Reading a MazG binder one replacement at a time

The target is the MazG nucleotide pyrophosphohydrolase domain-containing protein from Muribaculaceae, and the binder is a small helical protein.

Target sequence: MENKDKPLSTEIPQMSDKEFEDTIRLAIKTYGKEAQTQMLFEEMSELQNALCKLARNRGTADQVCEEIADVMIMCLQMAHIYGTKRIEQWANRKMIRLKDRLNHDSQTKA

Starting binder: DEEDLEDMSLFEIFSLVLDAVYELVEDYIEKNEDSDGDDSDDDLQKLVQQIIDLIVMFLIMVIQRRRRQ

Computed backbone of the complex, before any changes:
Amino acid sequence: MENKDKPLSTEIPQMSDKEFEDTIRLAIKTYGKEAQTQMLFEEMSELQNALCKLARNRGTADQVCEEIADVMIMCLQMAHIYGTKRIEQWANRKMIRLKDRLNHDSQTKA
Amino acid sequence: DEEDLEDMSLFEIFSLVLDAVYELVEDYIEKNEDSDGDDSDDDLQKLVQQIIDLIVMFLIMVIQRRRRQ
């Protein structure tokens, strides 16, 4: 059974933390806050399209991963633009709520 | 595990999240081939929630890394 090739991530070059953060900052400086906000809308739409294809048995994991990567990068840019502290507070609150939900579902699914 | 992630670079964490998404989507695809169509809607919603959870976790880790610098 020859299944899928290894994940695409094994082909991606390594990047230092400084280089990672500098790339995020450079993208915002190069294109501008308004253009990157528009790009976020486009990437979220592409992710929705990829997920819709999965629902009809037409998508692939690689396609979804590509769009997820784009969305994750754009979210980091938005955090830089709009302020990381408020975003961190909300994200942490949502993770706590998720942990509680998973814990509850685990106890009731017997 | 979550605690072990503090030793990884941001790029390694980014890559790890993408590997996790890949596995989740592959699991969905395999399960959907064995399941009736009605169950696939619930599985897709679960997949979407899991992906959102991974994205949120990633964002938190990157933001927390900045505060420690």
């Amino acid at each position: 059974m020859e299944n899928k090739d290894k994940p695409l991530s094994t082909e991606i070059p390594q990047m230092s933390d400084k280089e990672f953060e500098d790339t995020i900052r450079l993208a915002i400086k190069t294109y501008g806050k308004e253009a990157q906000t528009q790009m976020l809308f486009e990437e979220m739409s592409e992710l929705q399209n990829a997920l819709c294809k999965l629902a009809r048995n037409r998508g692939t994991a690689d396609q979804v991963c590509e769009e997820i990567a784009d969305v994750m990068i754009m979210c980091l840019q938005m955090a830089h633009i709009y302020g990381t502290k408020r975003i961190e507070q909300w994200a942490n609150r949502k993770m706590i709520r998720l942990k509680d939900r998973l814990n509850h579902d685990s106890q009731t699914k017997a | 595990d979550e605690e072990d992630l503090e030793d990884m670079s941001l790029f390694e964490i980014f890559s790890l999240v993408l590997d996790a998404v890949y596995e989740l989507v592959e699991d969905y695809i395999e399960k959907n081939e064995d399941s009736d169509g009605d169950d696939s809607d619930d599985d897709l919603q679960k997949l979407v929630q899991q992906i959102i959870d991974l994205i949120v976790m990633f964002l938190i880790m990157v933001i927390q890394r900045r505060r420690r610098q």

Every structure and every ranking below was computed, not measured, so all that is said here about binding is a prediction.

Claim: the L10A/F11L/F14Y/L59E variant and the template, here the starting design, are predicted to bind the target about equally. True or false? Three replacements sit on the binder's first helix, where Leu10 packs against the target's Asp17, Phe20 and Glu21, Phe11 covers the stretch from Ile12 to Met15 plus Phe20, and Phe14 reaches Phe20, Ala69, Met72 and Ile73. The fourth is on the second helix, where Leu59 rests on the target's Leu76.

Prediction: true, about equally, so the template stays as it was. Ala10 and Leu11 touch less of the target, while Tyr14 gains a hydrogen bond to the backbone of Ala69 and Glu59 gains one to the backbone of Leu76. Perhaps the new polar contacts offset the lost greasy ones.

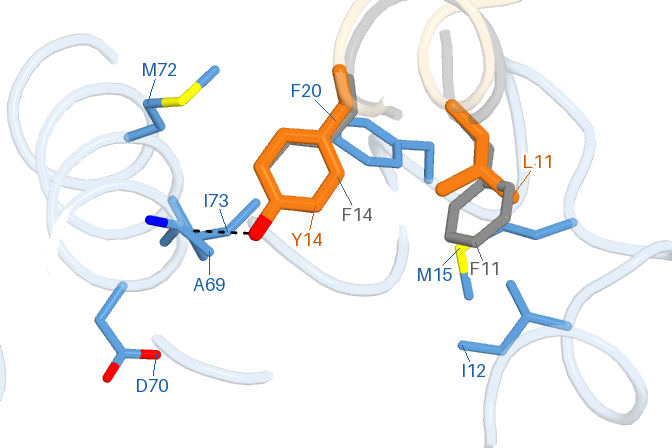
Close-up of F11L and F14Y near target residues Ile12, Met15, Phe20, Ala69, Asp70, Met72 and Ile73, with old side chains in gray, new ones in orange and the target in blue. Throughout, dashed lines are the polar contacts of just the one model drawn; the text counts only contacts that most of the models share.

Quick question: is V17I/L18M/D53F/M57E expected to make the binder bind better? In the template, Val17 packs on the target's Met72 and Leu18 on Ile68 and Ala69. On the second helix, Asp53 lies against Leu98 and Met57 against Met95.

Prediction: no, it binds worse, and the template is kept. The model doesn't settle on a reliable placement for this variant, so there are no new contacts to read. With four replacements made at once, the cause can't be pinned to any of them.

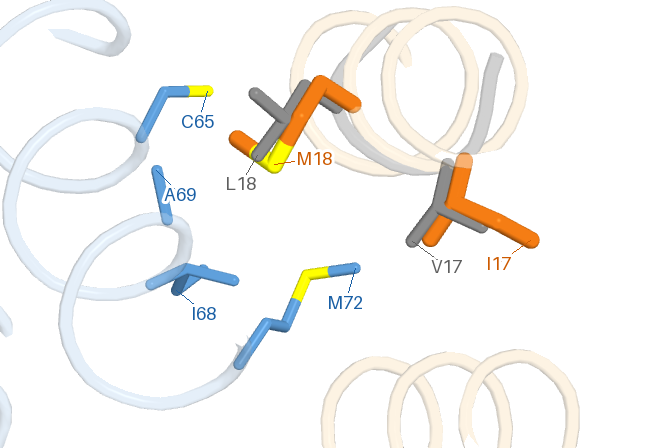
Close-up of L18M and V17I near target residues Cys65, Ile68, Ala69 and Met72.

Would it be possible to say how predicted binding shifts, if at all, with K46Q/R65N? Both positions are on the second helix. Lys46 has no lasting contact with the target, while Arg65 forms a salt bridge with the target's Asp17.

Prediction: it doesn't shift noticeably, and the template stands. Gln46 is as idle as the lysine was, and Asn65 makes only slight contact with Asp17. Losing a charge pair might be expected to hurt, so this one was probably contributing little.

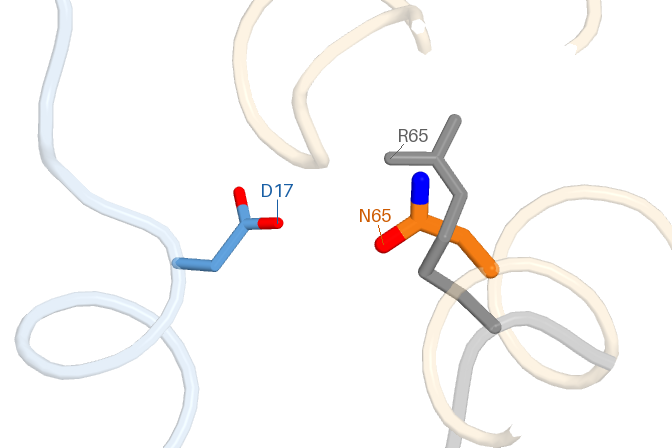
Close-up of R65N near target residue Asp17.

If you have time, could you check whether F11Q/F58Y is predicted to give the target a stronger partner than the template? Phe11 spreads over the target's Ile12, Pro13, Gln14, Met15 and Phe20. Phe58, on the second helix, packs on Met72 and Leu76.

Prediction: yes, a stronger partner, and this variant becomes the template. Gln11 now makes side-chain hydrogen bonds to the backbone of the target's Pro13 and Met15, and Tyr58 keeps both of its predecessor's contacts. A polar side chain plausibly suits the exposed backbone of that loop, though the two replacements weren't tested apart.

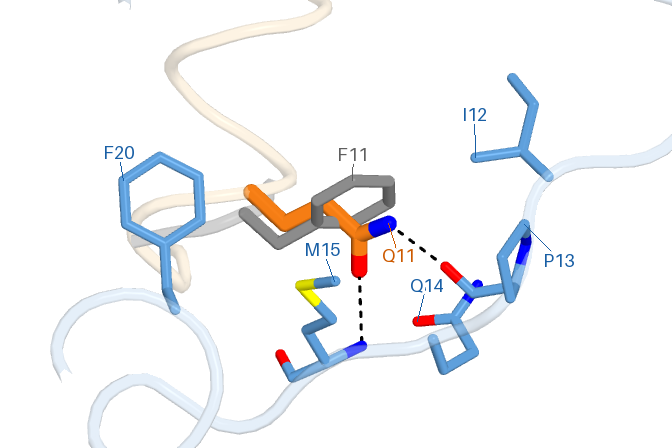
Close-up of F11Q near target residues Ile12, Pro13, Gln14, Met15 and Phe20.

Determine whether the I63G variant retains, exceeds or falls short of the template's predicted binding. Ile63 sits late in the second helix and packs on the target's Thr84 and Glu88.

Prediction: it exceeds it, and I63G is carried forward. This is a single replacement, so the gain belongs to it alone. The contacts don't explain it, however: Gly63 merely grazes Glu88, and the one notable addition is Ile29 of the binder reaching Ala61 of the target.

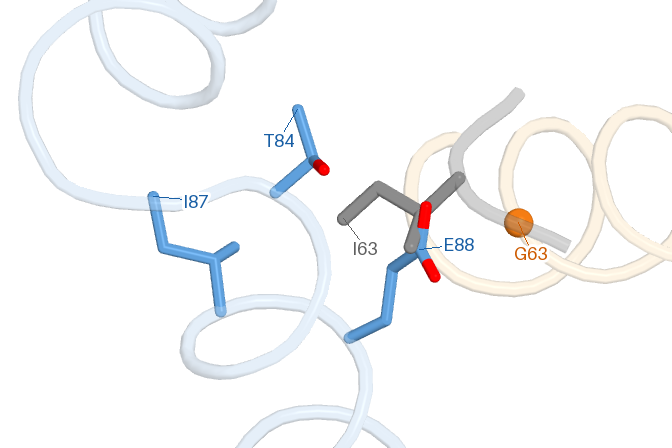
Close-up of I63G near target residues Thr84, Ile87 and Glu88.

Claim: the L18M/Y22W variant and the template are predicted to bind about equally. True or false? Both residues are on the first helix. Leu18 packs on the target's Cys65, Ile68 and Ala69, and Tyr22 on Ala61 and Cys65.

Prediction: true, about equally, so the template doesn't change. Met18 trades Ile68 for Met72, and Trp22 extends its reach to Pro7 and Asp62. The bigger aromatic ring finds more to touch, yet the extra contact brings no visible benefit.

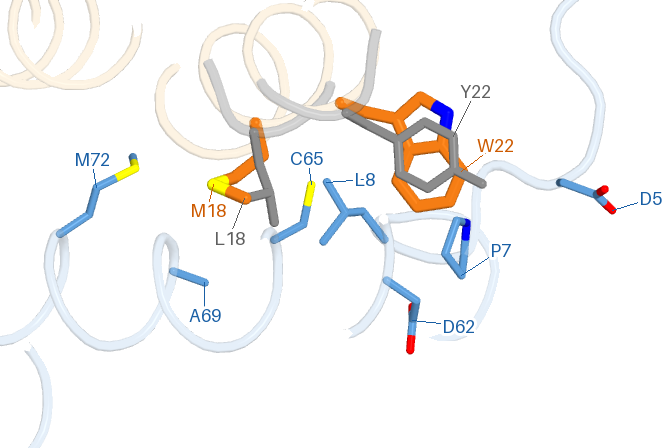
Close-up of L18M and Y22W near target residues Asp5, Pro7, Leu8, Asp62, Cys65, Ala69 and Met72.

Quick question: does F14G/V21A make the binder bind better, as far as the model can tell? This round trims two greasy side chains on the first helix. Phe14 packs on the target's Ala69, Met72 and Ile73, and Val21 on Cys65 and Ile68.

Prediction: yes, binding goes up by a large margin, and the pair joins the template. Oddly, the new residues do less: Gly14 only brushes Met72, and Ala21 has faint contact with Cys65 and Ile68. Perhaps the larger side chains were crowding the interface, but the contacts don't show that, nor which replacement matters more.

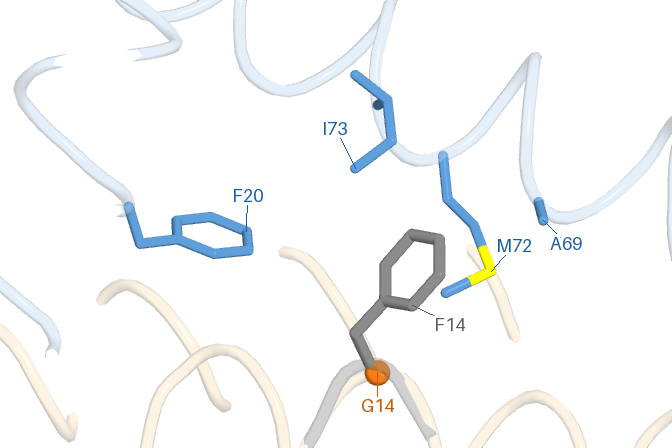
Close-up of F14G near target residues Phe20, Ala69, Met72 and Ile73.

Would it be possible to say how predicted binding shifts, if at all, with L10E/R67L? Leu10 packs on the target's Asp17, Phe20 and Glu21, and its backbone hydrogen-bonds to Asp17. Arg67, near the end of the second helix, forms a salt bridge with the target's Glu88.

Prediction: it shifts sharply downward, and the template is kept. Glu10 retains the backbone bond but brings a negative charge close to Asp17 and Glu21, while Leu67 can't replace the lost salt bridge. Both changes look unfavorable on charge grounds, and the round can't divide the blame.

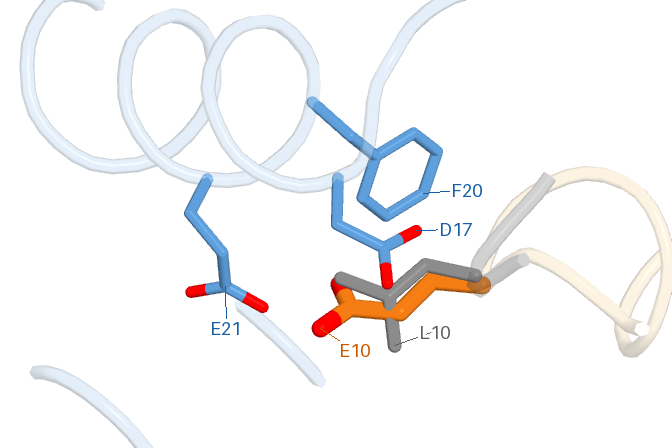
Close-up of L10E near target residues Asp17, Phe20 and Glu21.

If you have time, could you check whether L10V/Y28M/S35N/R65Q is expected to be a stronger partner than the template? Leu10 and Arg65 both meet the target's Asp17, the arginine through a salt bridge. Tyr28 packs on Leu54, and Ser35, in the loop between the helices, lightly touches Asn57.

Prediction: no, a weaker one, so the template remains. Val10 loses contact with Glu21, Met28 hardly meets Leu54, Asn35 finds no stable partner, and Gln65 has only a weak contact with Asp17. Several small losses may add up here, but none can be singled out.

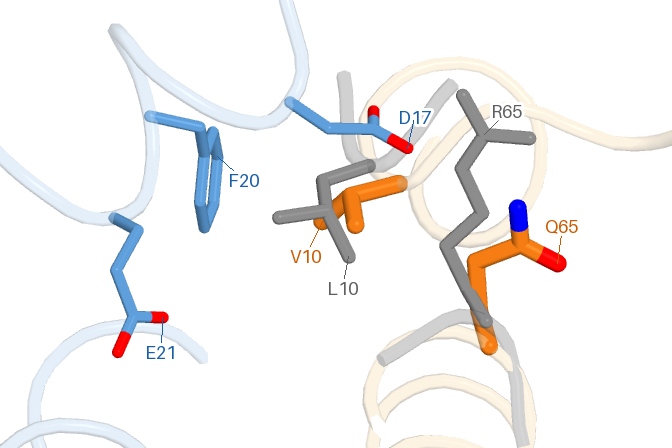
Close-up of L10V and R65Q near target residues Asp17, Phe20 and Glu21.

Determine whether the S35N/V48M/I51W/R66D variant retains, exceeds or falls short of the template's predicted binding. Ser35 and Val48 make light contact with the target's Asn57 and Leu51. Ile51 packs on Leu51 and Ile68, and Arg66 pairs with Glu21 and hydrogen-bonds to His80.

Prediction: it falls far short, and the template is unchanged. The model gives no trustworthy placement, so the new side chains' contacts can't be described. Putting bulky tryptophan in place of isoleucine and reversing the charge at 66 are both plausible causes, but neither is isolated.

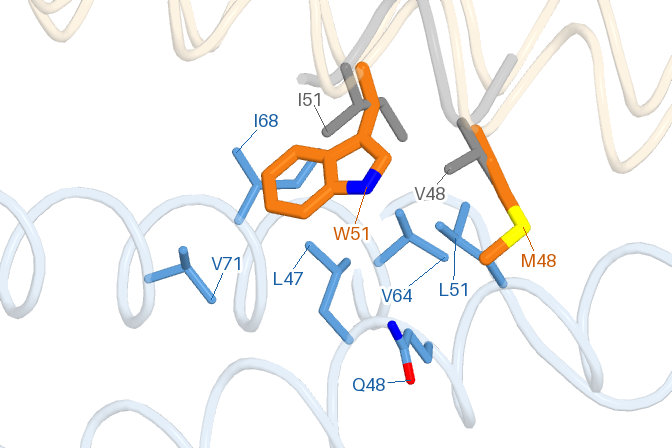
Close-up of I51W and V48M near target residues Leu47, Gln48, Leu51, Val64, Ile68 and Val71.

Claim: the Y22H variant and the template are predicted to bind about equally. True or false? Tyr22 is on the first helix, packed on the target's Ala61 and Cys65.

Prediction: true, about equally, and the template stays. His22 keeps both contacts and adds a hydrogen bond to the target's Asp62, while Arg66 elsewhere on the binder loses its bond to His80. That exchange may be why nothing changes overall.

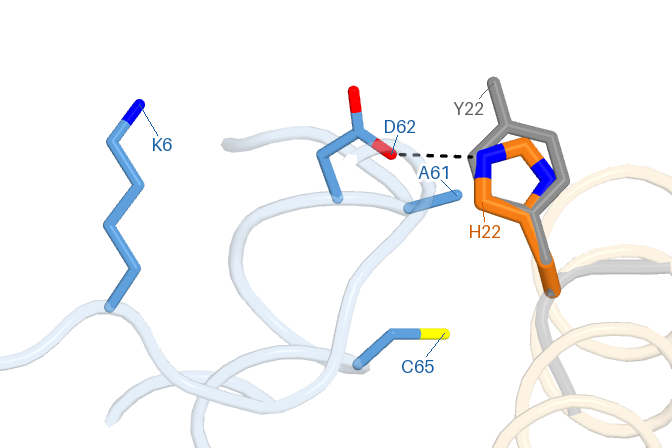
Close-up of Y22H near target residues Lys6, Ala61, Asp62 and Cys65.

Quick question: does I60L make the binder bind better, by prediction? Ile60, on the second helix, packs on the target's Ala91, Asn92 and Met95.

Prediction: no, binding stays about the same, and the template isn't updated. Leu60 keeps all three contacts and adds Glu88. The two side chains are equal in size and equally greasy, so a near tie is unsurprising.

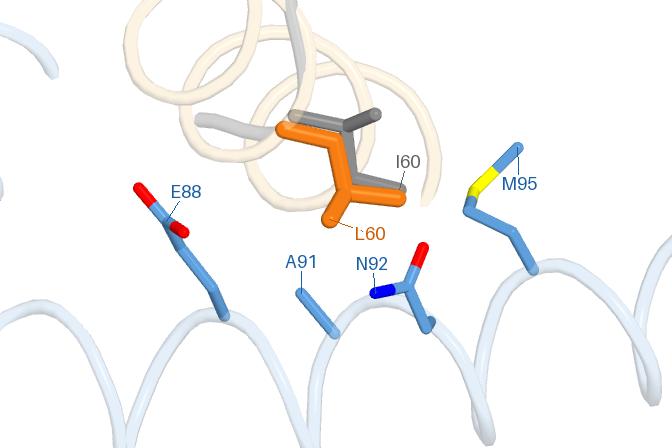
Close-up of I60L near target residues Glu88, Ala91, Asn92 and Met95.

Would it be possible to say how predicted binding shifts, if at all, with V56I/Y58E? Val56 packs on the target's Ala91 and Met95, and Tyr58 on Met72 and Leu76, all on the binder's second helix.

Prediction: it shifts far downward, and the template holds. Again there is no dependable placement to inspect. The likelier culprit is Glu58, a charge set where the tyrosine had met greasy side chains, though V56I came along with it.

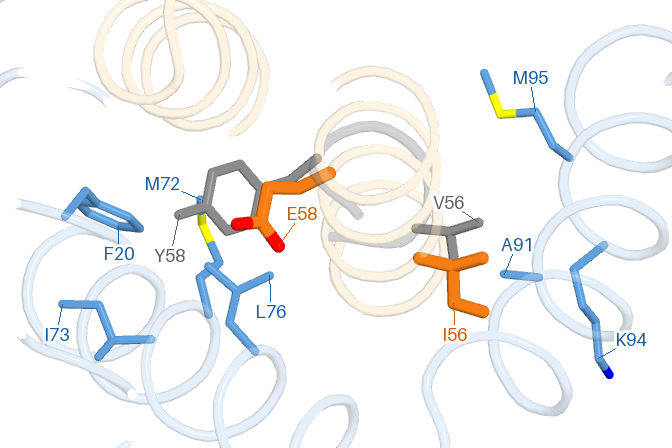
Close-up of Y58E and V56I near target residues Phe20, Met72, Ile73, Leu76, Ala91, Lys94 and Met95.

If you have time, could you check whether L10V/L59V/G63R/R65F is predicted to be a stronger partner than the template? Leu10 packs on the target's Asp17, Phe20 and Glu21, Leu59 on Cys75, and Gly63 just reaches Glu88. Arg65 holds its salt bridge with Asp17.

Prediction: no, a much weaker one, and the template is kept. Val10 drops Glu21 and Phe65 finds no steady contact, whereas Val59 adds Leu76 and Arg63 packs on Thr84. Ile55 gains contacts too, so counting what touches what doesn't account for so large a fall.

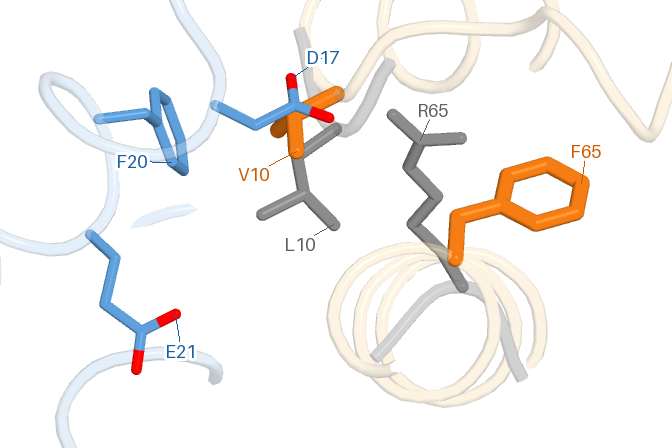
Close-up of L10V and R65F near target residues Asp17, Phe20 and Glu21.

Determine whether the G63R/R67K variant retains, exceeds or falls short of the template's predicted binding. Both positions look toward the target's Glu88: Gly63 barely, Arg67 through a salt bridge.

Prediction: it falls far short, so the template stands. Arg63 forms its own salt bridge with Glu88, but Lys67 no longer makes any steady contact. One charge pair seems to have replaced another, which explains a lack of gain better than it explains a large loss.

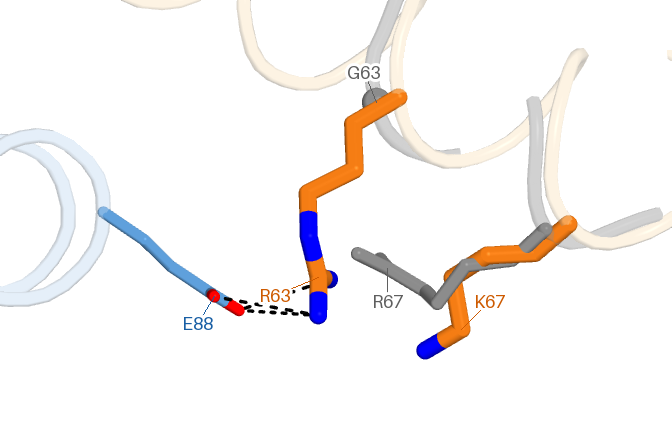
Close-up of G63R and R67K near target residue Glu88.

Claim: the Q49K/L59P variant and the template are predicted to bind about equally. True or false? Gln49 has no steady contact with the target. Leu59, in the middle of the second helix's run of contacts, packs on Cys75.

Prediction: false, the variant binds far worse, and the template is retained. Lys49 is as uninvolved as the glutamine, and Pro59 has only glancing contacts. Val56 also loses Ala91 and Met95. Proline fits poorly inside a helix, so a disturbed helix is the probable reason.

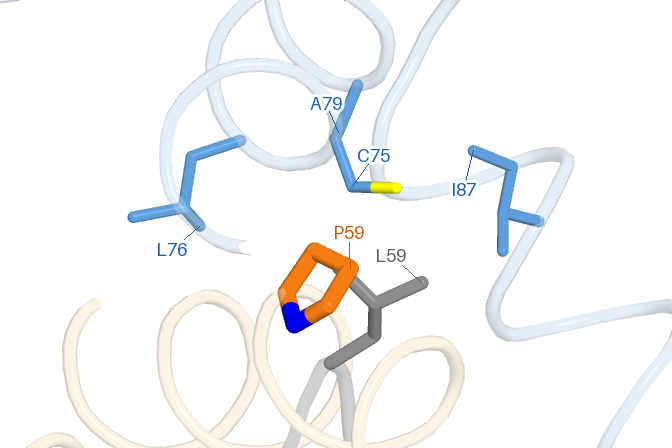
Close-up of L59P near target residues Cys75, Leu76, Ala79 and Ile87.

Quick question: is L10Q/I60L/G63L/R66E expected to make the binder bind better? Leu10 packs on the target's Asp17, Phe20 and Glu21, Ile60 on Ala91, Asn92 and Met95, and Gly63 skims Glu88. Arg66 forms a salt bridge with Glu21 and a hydrogen bond with His80.

Prediction: yes, binding goes up, and this variant becomes the template. Gln10 keeps the old contacts and adds a hydrogen bond to Glu21. Leu60 holds its place, and Leu63 packs on Leu76, Ala79, Thr84, Ile87 and Glu88. Glu66 sits uneasily near Glu21 but pairs with Arg25 and keeps His80. The new contacts plausibly outweigh that repulsion, with the credit shared among the four.

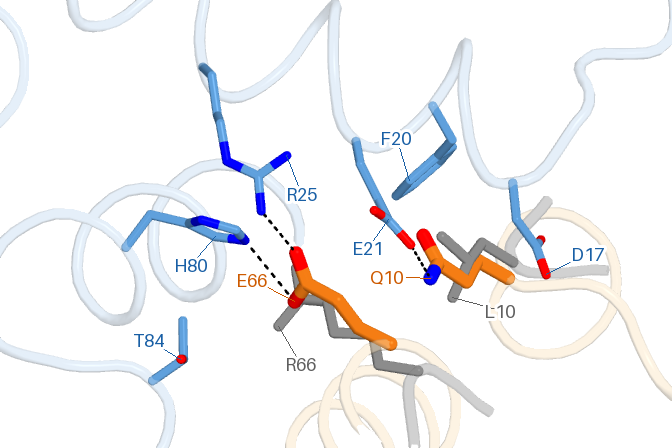
Close-up of L10Q and R66E near target residues Asp17, Phe20, Glu21, Arg25, His80 and Thr84.

Would it be possible to say how predicted binding shifts, if at all, with L5T/Q64R? Leu5 precedes the first helix and has no steady contact with the target. Gln64, on the second helix, packs on Glu88.

Prediction: it doesn't shift, and the template stays. Thr5 is equally detached, and Arg64 exchanges its contact with Glu88 for a hydrogen bond to Asn92. One modest contact for another fits an even result.

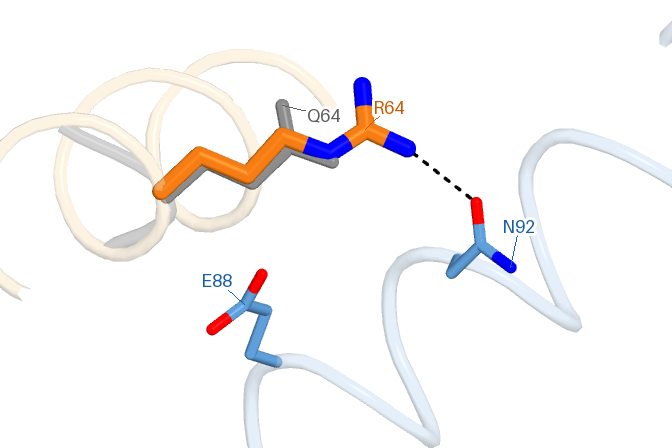
Close-up of Q64R near target residues Glu88 and Asn92.

That was the last round, so the best design is the L10Q/I60L/G63L/R66E variant, which is predicted to bind far better than the starting binder.

Final binder: DEEDLEDMSQQEIGSLVLDAAYELVEDYIEKNEDSDGDDSDDDLQKLVQQIIDLIVMYLLMVLQRERRQ

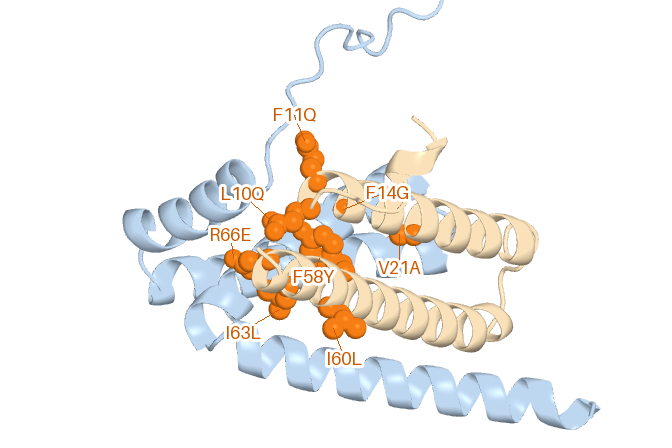
The whole final complex, with the target in pale blue, the binder in pale orange and the side chains that differ from the start shown as orange spheres.

What does this target seem to want? The predictions favor two helices with a greasy core. On the first, Val17, Leu18 and Tyr22 lie along the target's Ala61, Cys65, Ile68, Ala69 and Met72, and position 22 accepts tryptophan or histidine equally well. On the second, Val56, Tyr58, Leu59 and Leu60 cover the patch from Met72 to Met95. Position 58 suits an aromatic residue, and a glutamate there coincided with a steep loss. Leucine and isoleucine are interchangeable at 60, while proline is best kept out of 59.

More grease isn't always better. Glutamine at 11 and glycine at 14 both arrived in improved designs, each with a partner replacement. At 63, glycine alone beat isoleucine, leucine later came in with a winning group, and arginine appeared only in variants that fell far behind.

Near the target's acidic Asp17 and Glu21, neutral glutamine at position 10 looks favorable and glutamate looks risky. Arg67, facing Glu88, seems worth keeping, since both variants that replaced it did much worse, though never on its own. Arg65 looks less critical, as asparagine there cost nothing noticeable. Glutamate at 66 is acceptable in the final setting, where Arg25 is in reach. Where replacements traveled together, these lessons are leads to test one at a time.